Interviewer: The target is the molybdopterin synthase sulfur carrier subunit from Bacillaceae: MVKILFFAGLAEKTGKREMQIDEGTNWQVGQLRDWLQEQYPQAKSELSHSMIAVNEEYATKDEWINDQDVVAFIPPVSGG

The starting nanobody, numbered sequentially along its chain: EVQLVESGGGLVQPGGSLRLSCAASGRTDNTYIVGWYRQAPGKGRELVAGILISSGDAGYADSVKGRFTISRDNAKNTLYLQMNSLRPEDTAVYYCAFLRRDYDDDDGSFHFYWGQGTLVTVSS

Co-folded model of the target and the binder:
Amino acid sequence: MVKILFFAGLAEKTGKREMQIDEGTNWQVGQLRDWLQEQYPQAKSELSHSMIAVNEEYATKDEWINDQDVVAFIPPVSGG
Amino acid sequence: EVQLVESGGGLVQPGGSLRLSCAASGRTDNTYIVGWYRQAPGKGRELVAGILISSGDAGYADSVKGRFTISRDNAKNTLYLQMNSLRPEDTAVYYCAFLRRDYDDDDGSFHFYWGQGTLVTVSS
């Protein structure tokens, strides 16, 4: 399973601070982001512009996700 | 509560440099990221640079990589952003940000805590 952390406006738009999924194992970070954009179209822009950390280290879209990994999305914040 | 005070903004010509400072006081425990966001007129706040507290790893937006350096002085509880080779598109209000977990109840949610911002204008 892969754990996903949503911060700030992402938590509001998804309705969750975290989720665990069976998907994502043996995906690249970019594939997980794209899958989340399909699950949460309302958060598509924020997900596209988030910095992403895997196991508390910043990651690029090409890095691979392993079982039990924790993937955090650090989003921009909407202007008022 | 955490209190954040930014300083160091100003008017600078393209190609110039500025160093921003953020003095933090109060509650700084349970912080996931300390960083700098910026907001250009009519836009949202975008993450410019951040330090992941647990690892010390620093990350940068692509638009500033190689030009900006984030650092912190733990003894002074101060966060810095060194901005070199400034461009007009770097013009924005720059905000120091702490993303902290609020344990006042059991929900464990993380919230952004902001300073008042410091204006950086890059123009001839």

Designer: Every structure and outcome here is a model's prediction, plausible but not verified by measurement.

Interviewer: What happens with Tyr32Ile in CDR1 and Leu52Met in CDR2?

Designer: The candidate scores below the baseline, our best design so far. Originally, Tyr32 rests against the target's Phe7 and Ala72, and Leu52 against its Ala53, Glu56, Glu57 and Tyr58. The model cannot place the mutant reliably, so either change could be responsible.

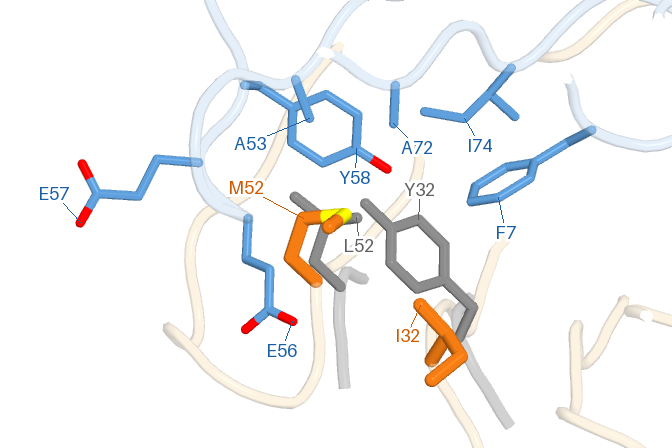
Tyr32Ile and Leu52Met near target Phe7, Ala72 and Glu56 to Tyr58, with old side chains gray, new ones orange and target residues blue. In every panel, a dashed line is a polar contact in that particular model; the discussion ignores those that don't recur across predictions.

Interviewer: How about Asp57Asn in CDR2 with Asp107Glu in CDR3?

Designer: That underperforms in silico. Asp57 normally hydrogen-bonds to the backbone of target Tyr58, and the backbone of Asp107 to target Arg17. Removing one charge and lengthening another side chain looks conservative, yet no dependable complex emerges.

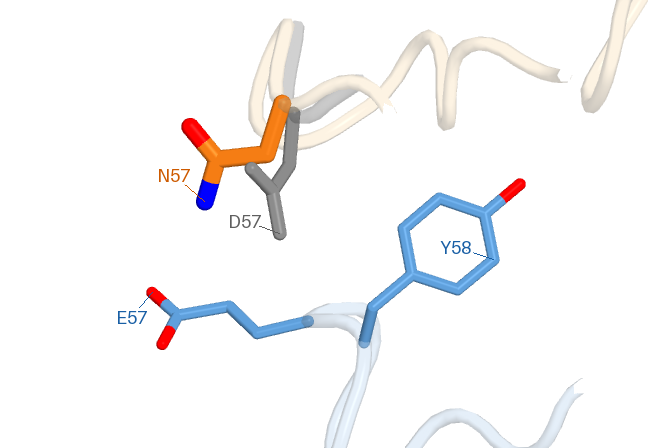
Asp57Asn laid onto the earlier pose, beside target Glu57 and Tyr58.

Interviewer: And Leu52Asp with Ser109Met in CDR3?

Designer: It comes out behind in the prediction, with its placement uncertain. Ser109 only grazes target Arg17. Aspartate at 52 would put a negative charge beside the target's Glu56 and Glu57, a plausible problem, though the methionine may contribute.

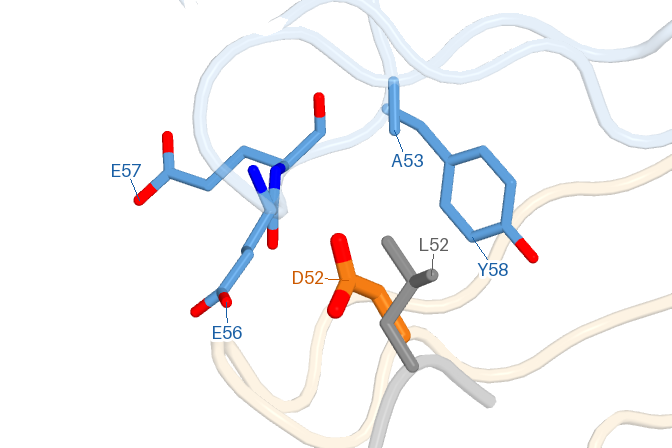
Leu52Asp laid onto the earlier pose, near target Ala53, Glu56, Glu57 and Tyr58.

Interviewer: What about Ile53Val in CDR2 with Ser109Ala?

Designer: This candidate outperforms the baseline in silico and replaces it. Neither residue at binder position 53 keeps in contact with the target, and Ala109 brushes target Arg17 as serine did. The contacts don't explain the gain.

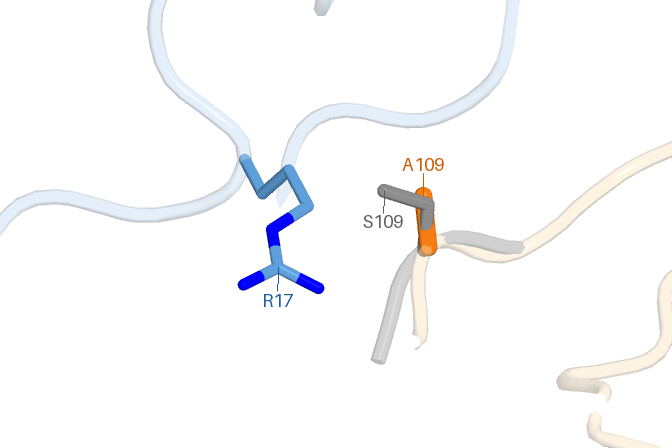
Ser109Ala beside target Arg17.

Interviewer: How do Gly50Ser in CDR2 and Leu99Val in CDR3 fare?

Designer: They score far below the baseline. The backbone of Gly50 hydrogen-bonds to target Tyr58, while Leu99 leans on target Phe7. The shorter valine might not reach that ring, but the mutant's position is too uncertain to tell.

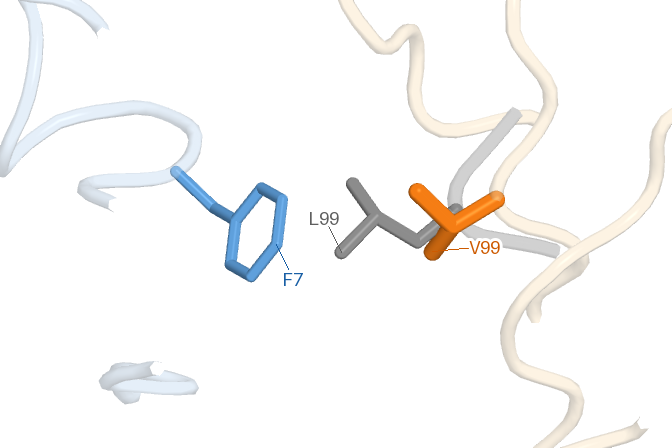
Leu99Val laid onto the earlier pose, next to target Phe7.

Interviewer: What do Ser54Arg in CDR2 and His111Asp in CDR3 do?

Designer: They come out ahead in the prediction, and both carry forward. Ser54 hydrogen-bonded to target Glu56; arginine lies along it and forms a salt bridge, suiting this acidic loop. His111 had no lasting contact, whereas Asp111 meets target Ala8, despite the like charge of target Glu12 nearby. Binder Phe110 also gains a backbone-to-backbone hydrogen bond with that alanine. Either mutation could be helping.

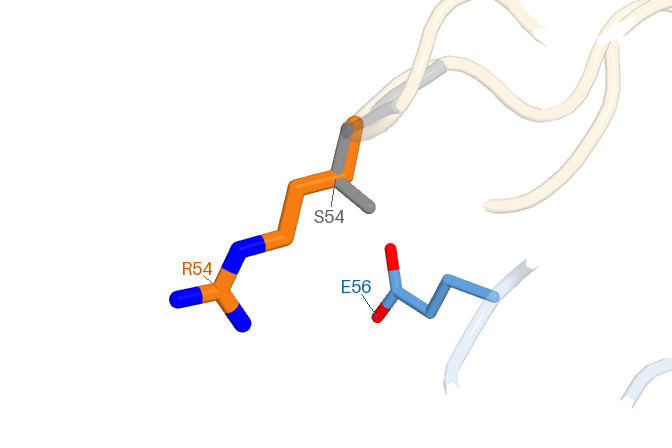
Ser54Arg beside target Glu56.

Interviewer: And Tyr32Val with Ser55Tyr in CDR2?

Designer: The pair underperforms badly in silico, yielding no trustworthy arrangement. Tyr32 spans the target's Phe7, Glu56 and Ala72, and Ser55 hydrogen-bonds to the backbone of that glutamate. Both candidates with a smaller aliphatic residue at 32 have fallen behind, hinting that the broad ring matters, though each carries another mutation.

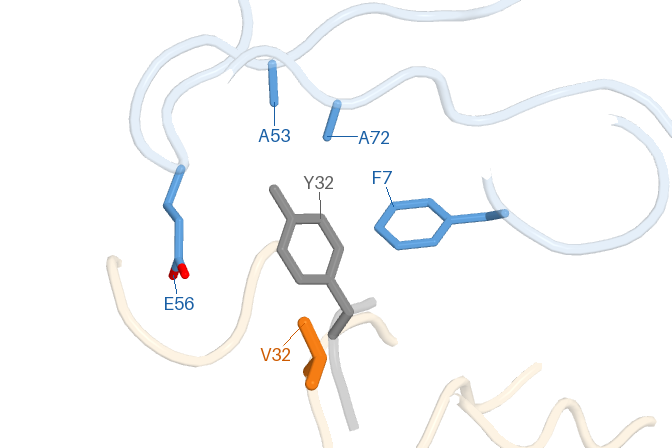
Tyr32Val laid onto the earlier pose, near target Phe7, Glu56 and Ala72.

Interviewer: What about Asp29Ser and Ile33Met, both in CDR1?

Designer: This candidate scores far above the baseline and takes its place. Position 29 stays clear of the target. Ile33 sat against target Ile74, while Met33 only skims it and target Tyr58. Around them, binder Tyr32 and Leu99 now reach target Ile74, and Arg101 reaches target Phe7. Meanwhile Leu52 leaves target Ala53, and Asp107 and Ala109 leave target Arg17. The loops may settle better around the hydrophobic patch, but neither mutation can be credited alone.

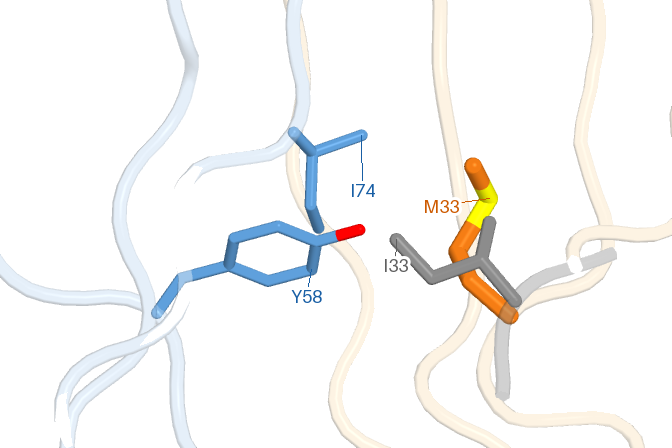
Ile33Met near target Tyr58 and Ile74.

Interviewer: How does Asp57Glu with Arg101Tyr in CDR3 compare?

Designer: It comes out behind in the prediction. The new glutamate keeps the hydrogen bond to target Tyr58's backbone but brings its charge near the target's own Glu57. Tyr101 touches the target's Leu5 and Phe7, yet cannot replace arginine's salt bridge to target Glu56. The framework also loses its hydrogen bonds to the target's tail, from Tyr37 to the Pro75 backbone and between the backbones of Arg45 and Val77. The added packing apparently doesn't compensate.

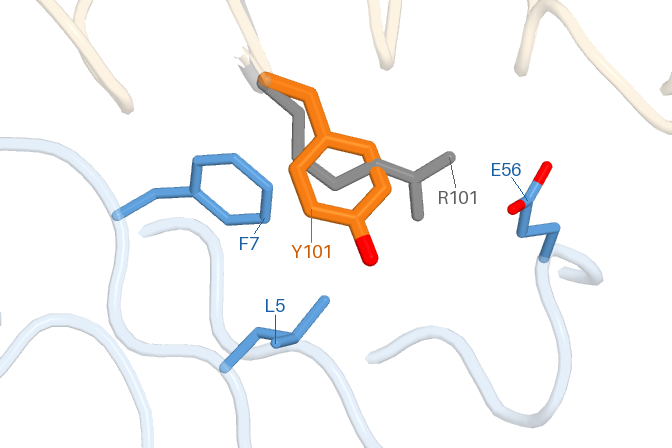
Arg101Tyr near target Leu5, Phe7 and Glu56.

Interviewer: And Met33His with Asp57Ser?

Designer: That scores well below the baseline. His33 hydrogen-bonds to target Tyr58 and presses on target Ile74, both of which methionine only skimmed. Ser57 retains the aspartate's contacts with the target's Glu57 and Tyr58. However, Gly50 loses its bond to that tyrosine, and the framework's bonds to the tail disappear. A new local bond may come at the expense of the wider fit.

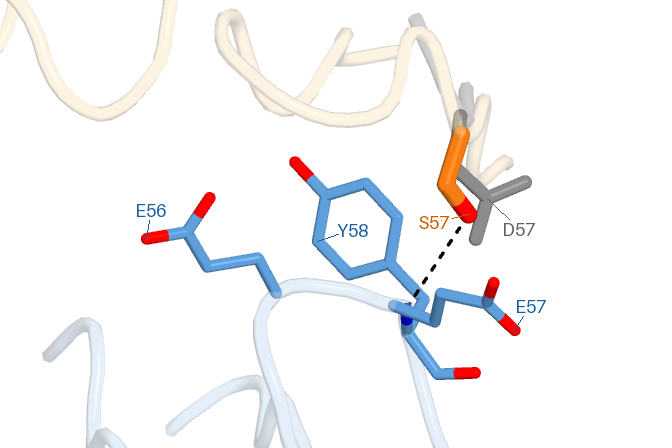
Asp57Ser beside target Glu56, Glu57 and Tyr58.

Interviewer: What happens with Asp57Ile and Arg101Asn?

Designer: They fall far behind in the prediction. Isoleucine still touches target Glu57, but its side chain cannot hydrogen-bond to the backbone of target Tyr58. The short Asn101 gives up both Phe7 and the Glu56 salt bridge on the target. Binder Leu99 also slips off target Ile74, and Tyr103 loses its hydrogen bond to target Glu18. Arginine probably suits 101 by combining a long nonpolar stem with a positive tip.

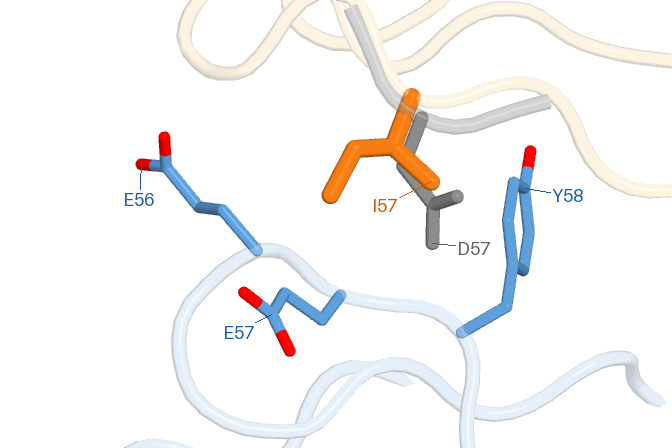
Asp57Ile beside target Glu56, Glu57 and Tyr58.

Interviewer: How about Leu52Ile with Ser55Tyr?

Designer: It scores about level with the baseline, which stays. Isoleucine covers the same target residues as leucine, Glu56 to Tyr58. Tyr55 rests on target Glu56 instead of bonding to its backbone. Small contacts shift elsewhere, with Phe112 gaining target Pro75 and Tyr32 and Leu99 losing target Ile74. Since tyrosine is tolerated at 55 here, suspicion for the earlier drop moves toward Tyr32Val, although the baseline has changed.

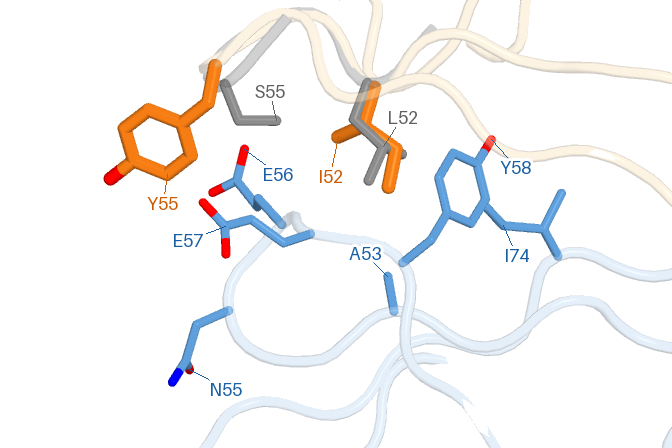
Leu52Ile and Ser55Tyr near target Glu56, Glu57 and Tyr58.

Interviewer: And Tyr103Ser with Phe112Ile, both in CDR3?

Designer: The candidate underperforms in silico. Ser103 loses tyrosine's hydrogen bond to target Glu18 and merely brushes target Arg17. Ile112 hardly reaches the target's Ala8 and Val77, where phenylalanine sat snugly. Binder Arg101 and Phe110 also leave target Phe7, and Phe110 loses its backbone bond to target Ala8. The large rings may brace the whole loop.

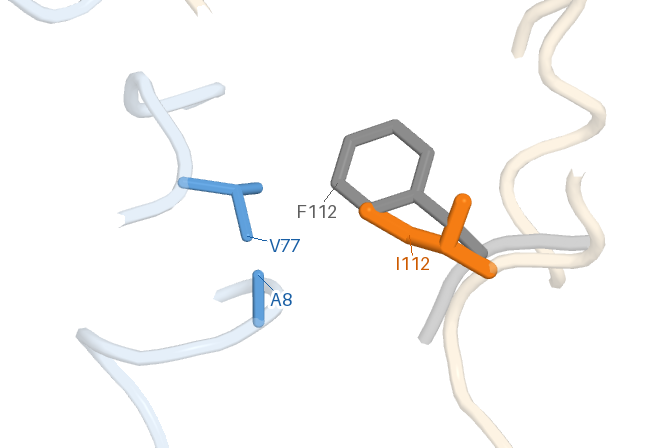
Phe112Ile near target Ala8 and Val77.

Interviewer: What about Met33Asn with Ile51Pro in CDR2?

Designer: It scores far below the baseline, and the model finds no convincing placement. Both original residues lightly touch target Tyr58, and Met33 also target Ile74. Asparagine is polar for that setting, and proline could distort the backbone between Gly50 and Leu52, but both explanations are conjecture.

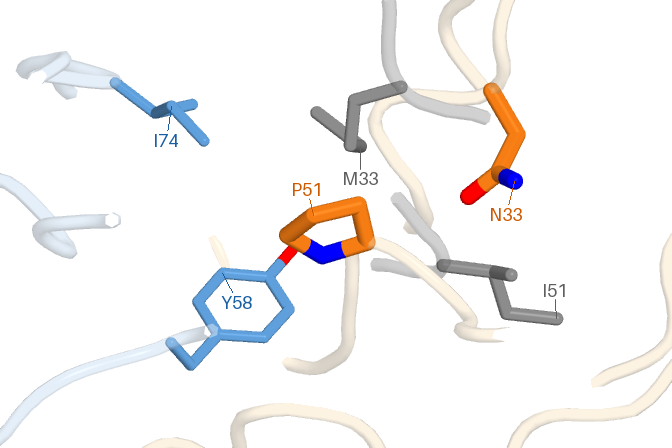
Met33Asn and Ile51Pro laid onto the earlier pose, near target Tyr58 and Ile74.

Interviewer: How do Gly50Tyr and Phe110Ala fare?

Designer: They come out far behind in the prediction, and the nanobody shifts on the target. Tyr50 meets target Met51 in place of glycine's bond to target Tyr58. Ala110 loses everything phenylalanine had on the target: packing with Phe7 and Arg17, and the backbone bond to Ala8. Framework Leu47 leaves target Met51, and the bonds to the tail break. Added bulk and a missing ring could both contribute.

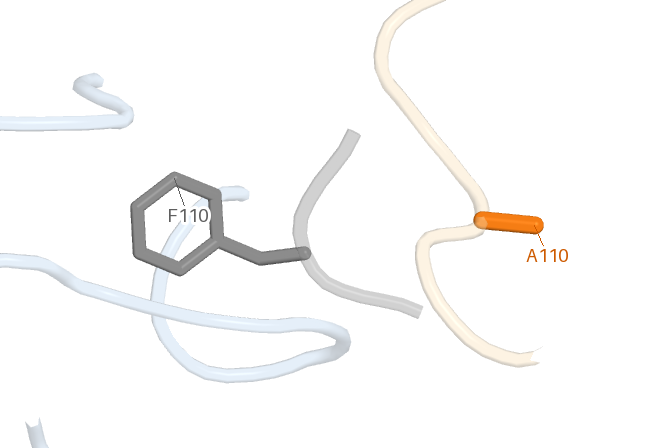
Phe110Ala with the old binder laid onto the new pose, where no target residue is close enough to be drawn.

Interviewer: And Gly50Trp with Ser55Arg?

Designer: The prediction is roughly a tie, so the baseline remains. Trp50 trades glycine's hydrogen bond for packing against the target's Met51 and Tyr58. Arg55 trades serine's bond to target Glu56 for contact with it and a salt bridge to target Glu57. Again the framework loses its Leu47 contact and its bonds to the tail. Gains may offset losses, so bulk at 50 isn't always costly overall.

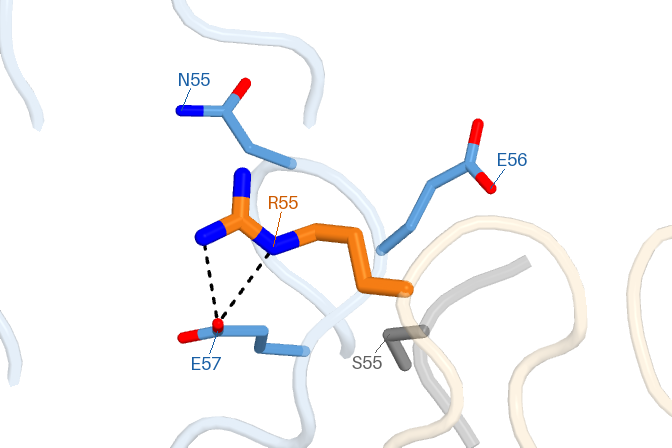
Ser55Arg near target Asn55, Glu56 and Glu57.

Interviewer: What about Gly50Met with Asp111Trp?

Designer: That underperforms by a wide margin in silico. Met50 lies against the target's Met51 and Tyr58, without glycine's hydrogen bond. Trp111 touches the target's Ala8 and Glu12, removing the like-charge pairing. Yet the framework's bonds to the tail vanish, as with every large residue at 50, and Arg101 leaves target Phe7. Unlike the previous candidate, this one has no new salt bridge that might compensate.

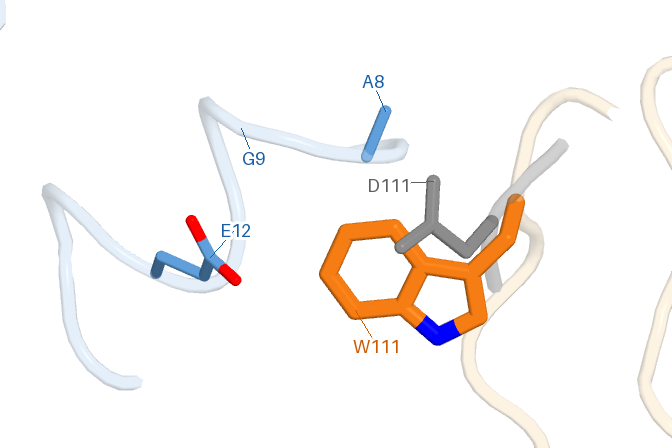
Asp111Trp near target Ala8, Gly9 and Glu12.

Interviewer: And Leu52Ala with Ala58Asp in CDR2?

Designer: They score far below the baseline, with no reliable docking. Alanine would offer much less surface than leucine to the target's Glu56, Glu57 and Tyr58. Binder Ala58 just grazes that tyrosine, and aspartate would add negative charge near an acidic loop. Either could account for the drop.

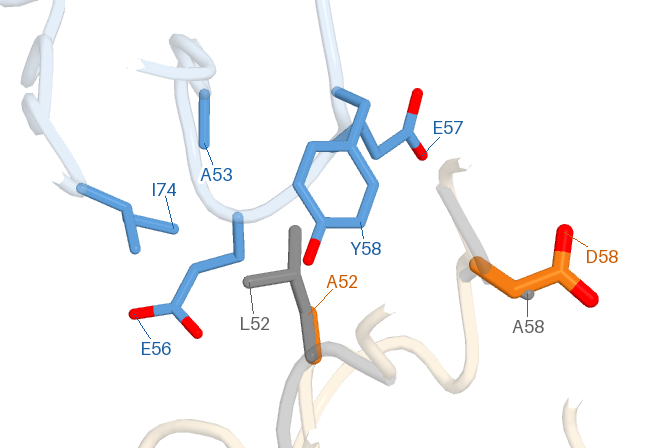
Leu52Ala and Ala58Asp laid onto the earlier pose, near target Glu56, Glu57 and Tyr58.

Interviewer: Which design is best overall?

Designer: The one carrying Asp29Ser, Ile33Met, Ile53Val, Ser54Arg, Ser109Ala and His111Asp. It comes out far ahead of the start in the prediction, with a confidently modelled interface.

Its sequence is: EVQLVESGGGLVQPGGSLRLSCAASGRTSNTYMVGWYRQAPGKGRELVAGILVRSGDAGYADSVKGRFTISRDNAKNTLYLQMNSLRPEDTAVYYCAFLRRDYDDDDGAFDFYWGQGTLVTVSS

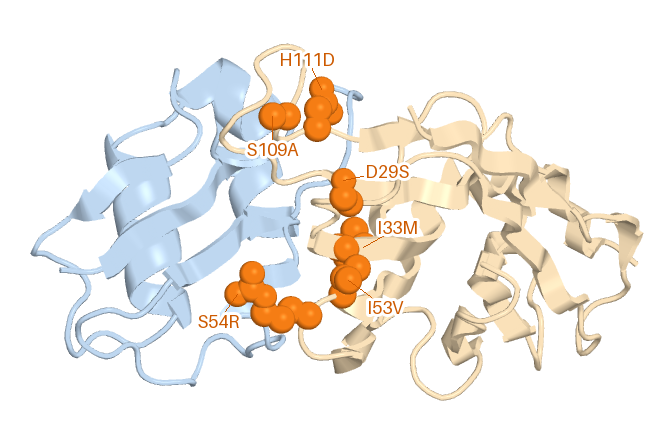
The final complex, with the target pale blue, the binder pale orange and side chains that differ from the start as orange spheres.

Interviewer: What does this target want from a binder?

Designer: Mutations come in pairs, so single-position preferences are inferences. The predictions favor large nonpolar surfaces over the target's Phe7, Ala8, Ala72, Ile74 and Val77, supplied by binder Tyr32, Leu99, Phe110, Phe112 and Trp114, with Tyr103 reaching target Glu18.

At the target's Glu56 to Tyr58 loop, they favor arginine at binder positions 54 and 101, leucine or isoleucine at 52, and Asp57 bonding to the target backbone. Position 55 is more permissive. Glycine at 50 best preserves the framework fit, with Leu47 on target Met51 and Tyr37 and Arg45 hydrogen-bonded to the tail.

The predictions argue against shrinking the aromatic residues, placing polar side chains at 33 or proline at 51, adding acids near the acidic loop, and buying local contacts at the cost of the framework's hydrogen bonds.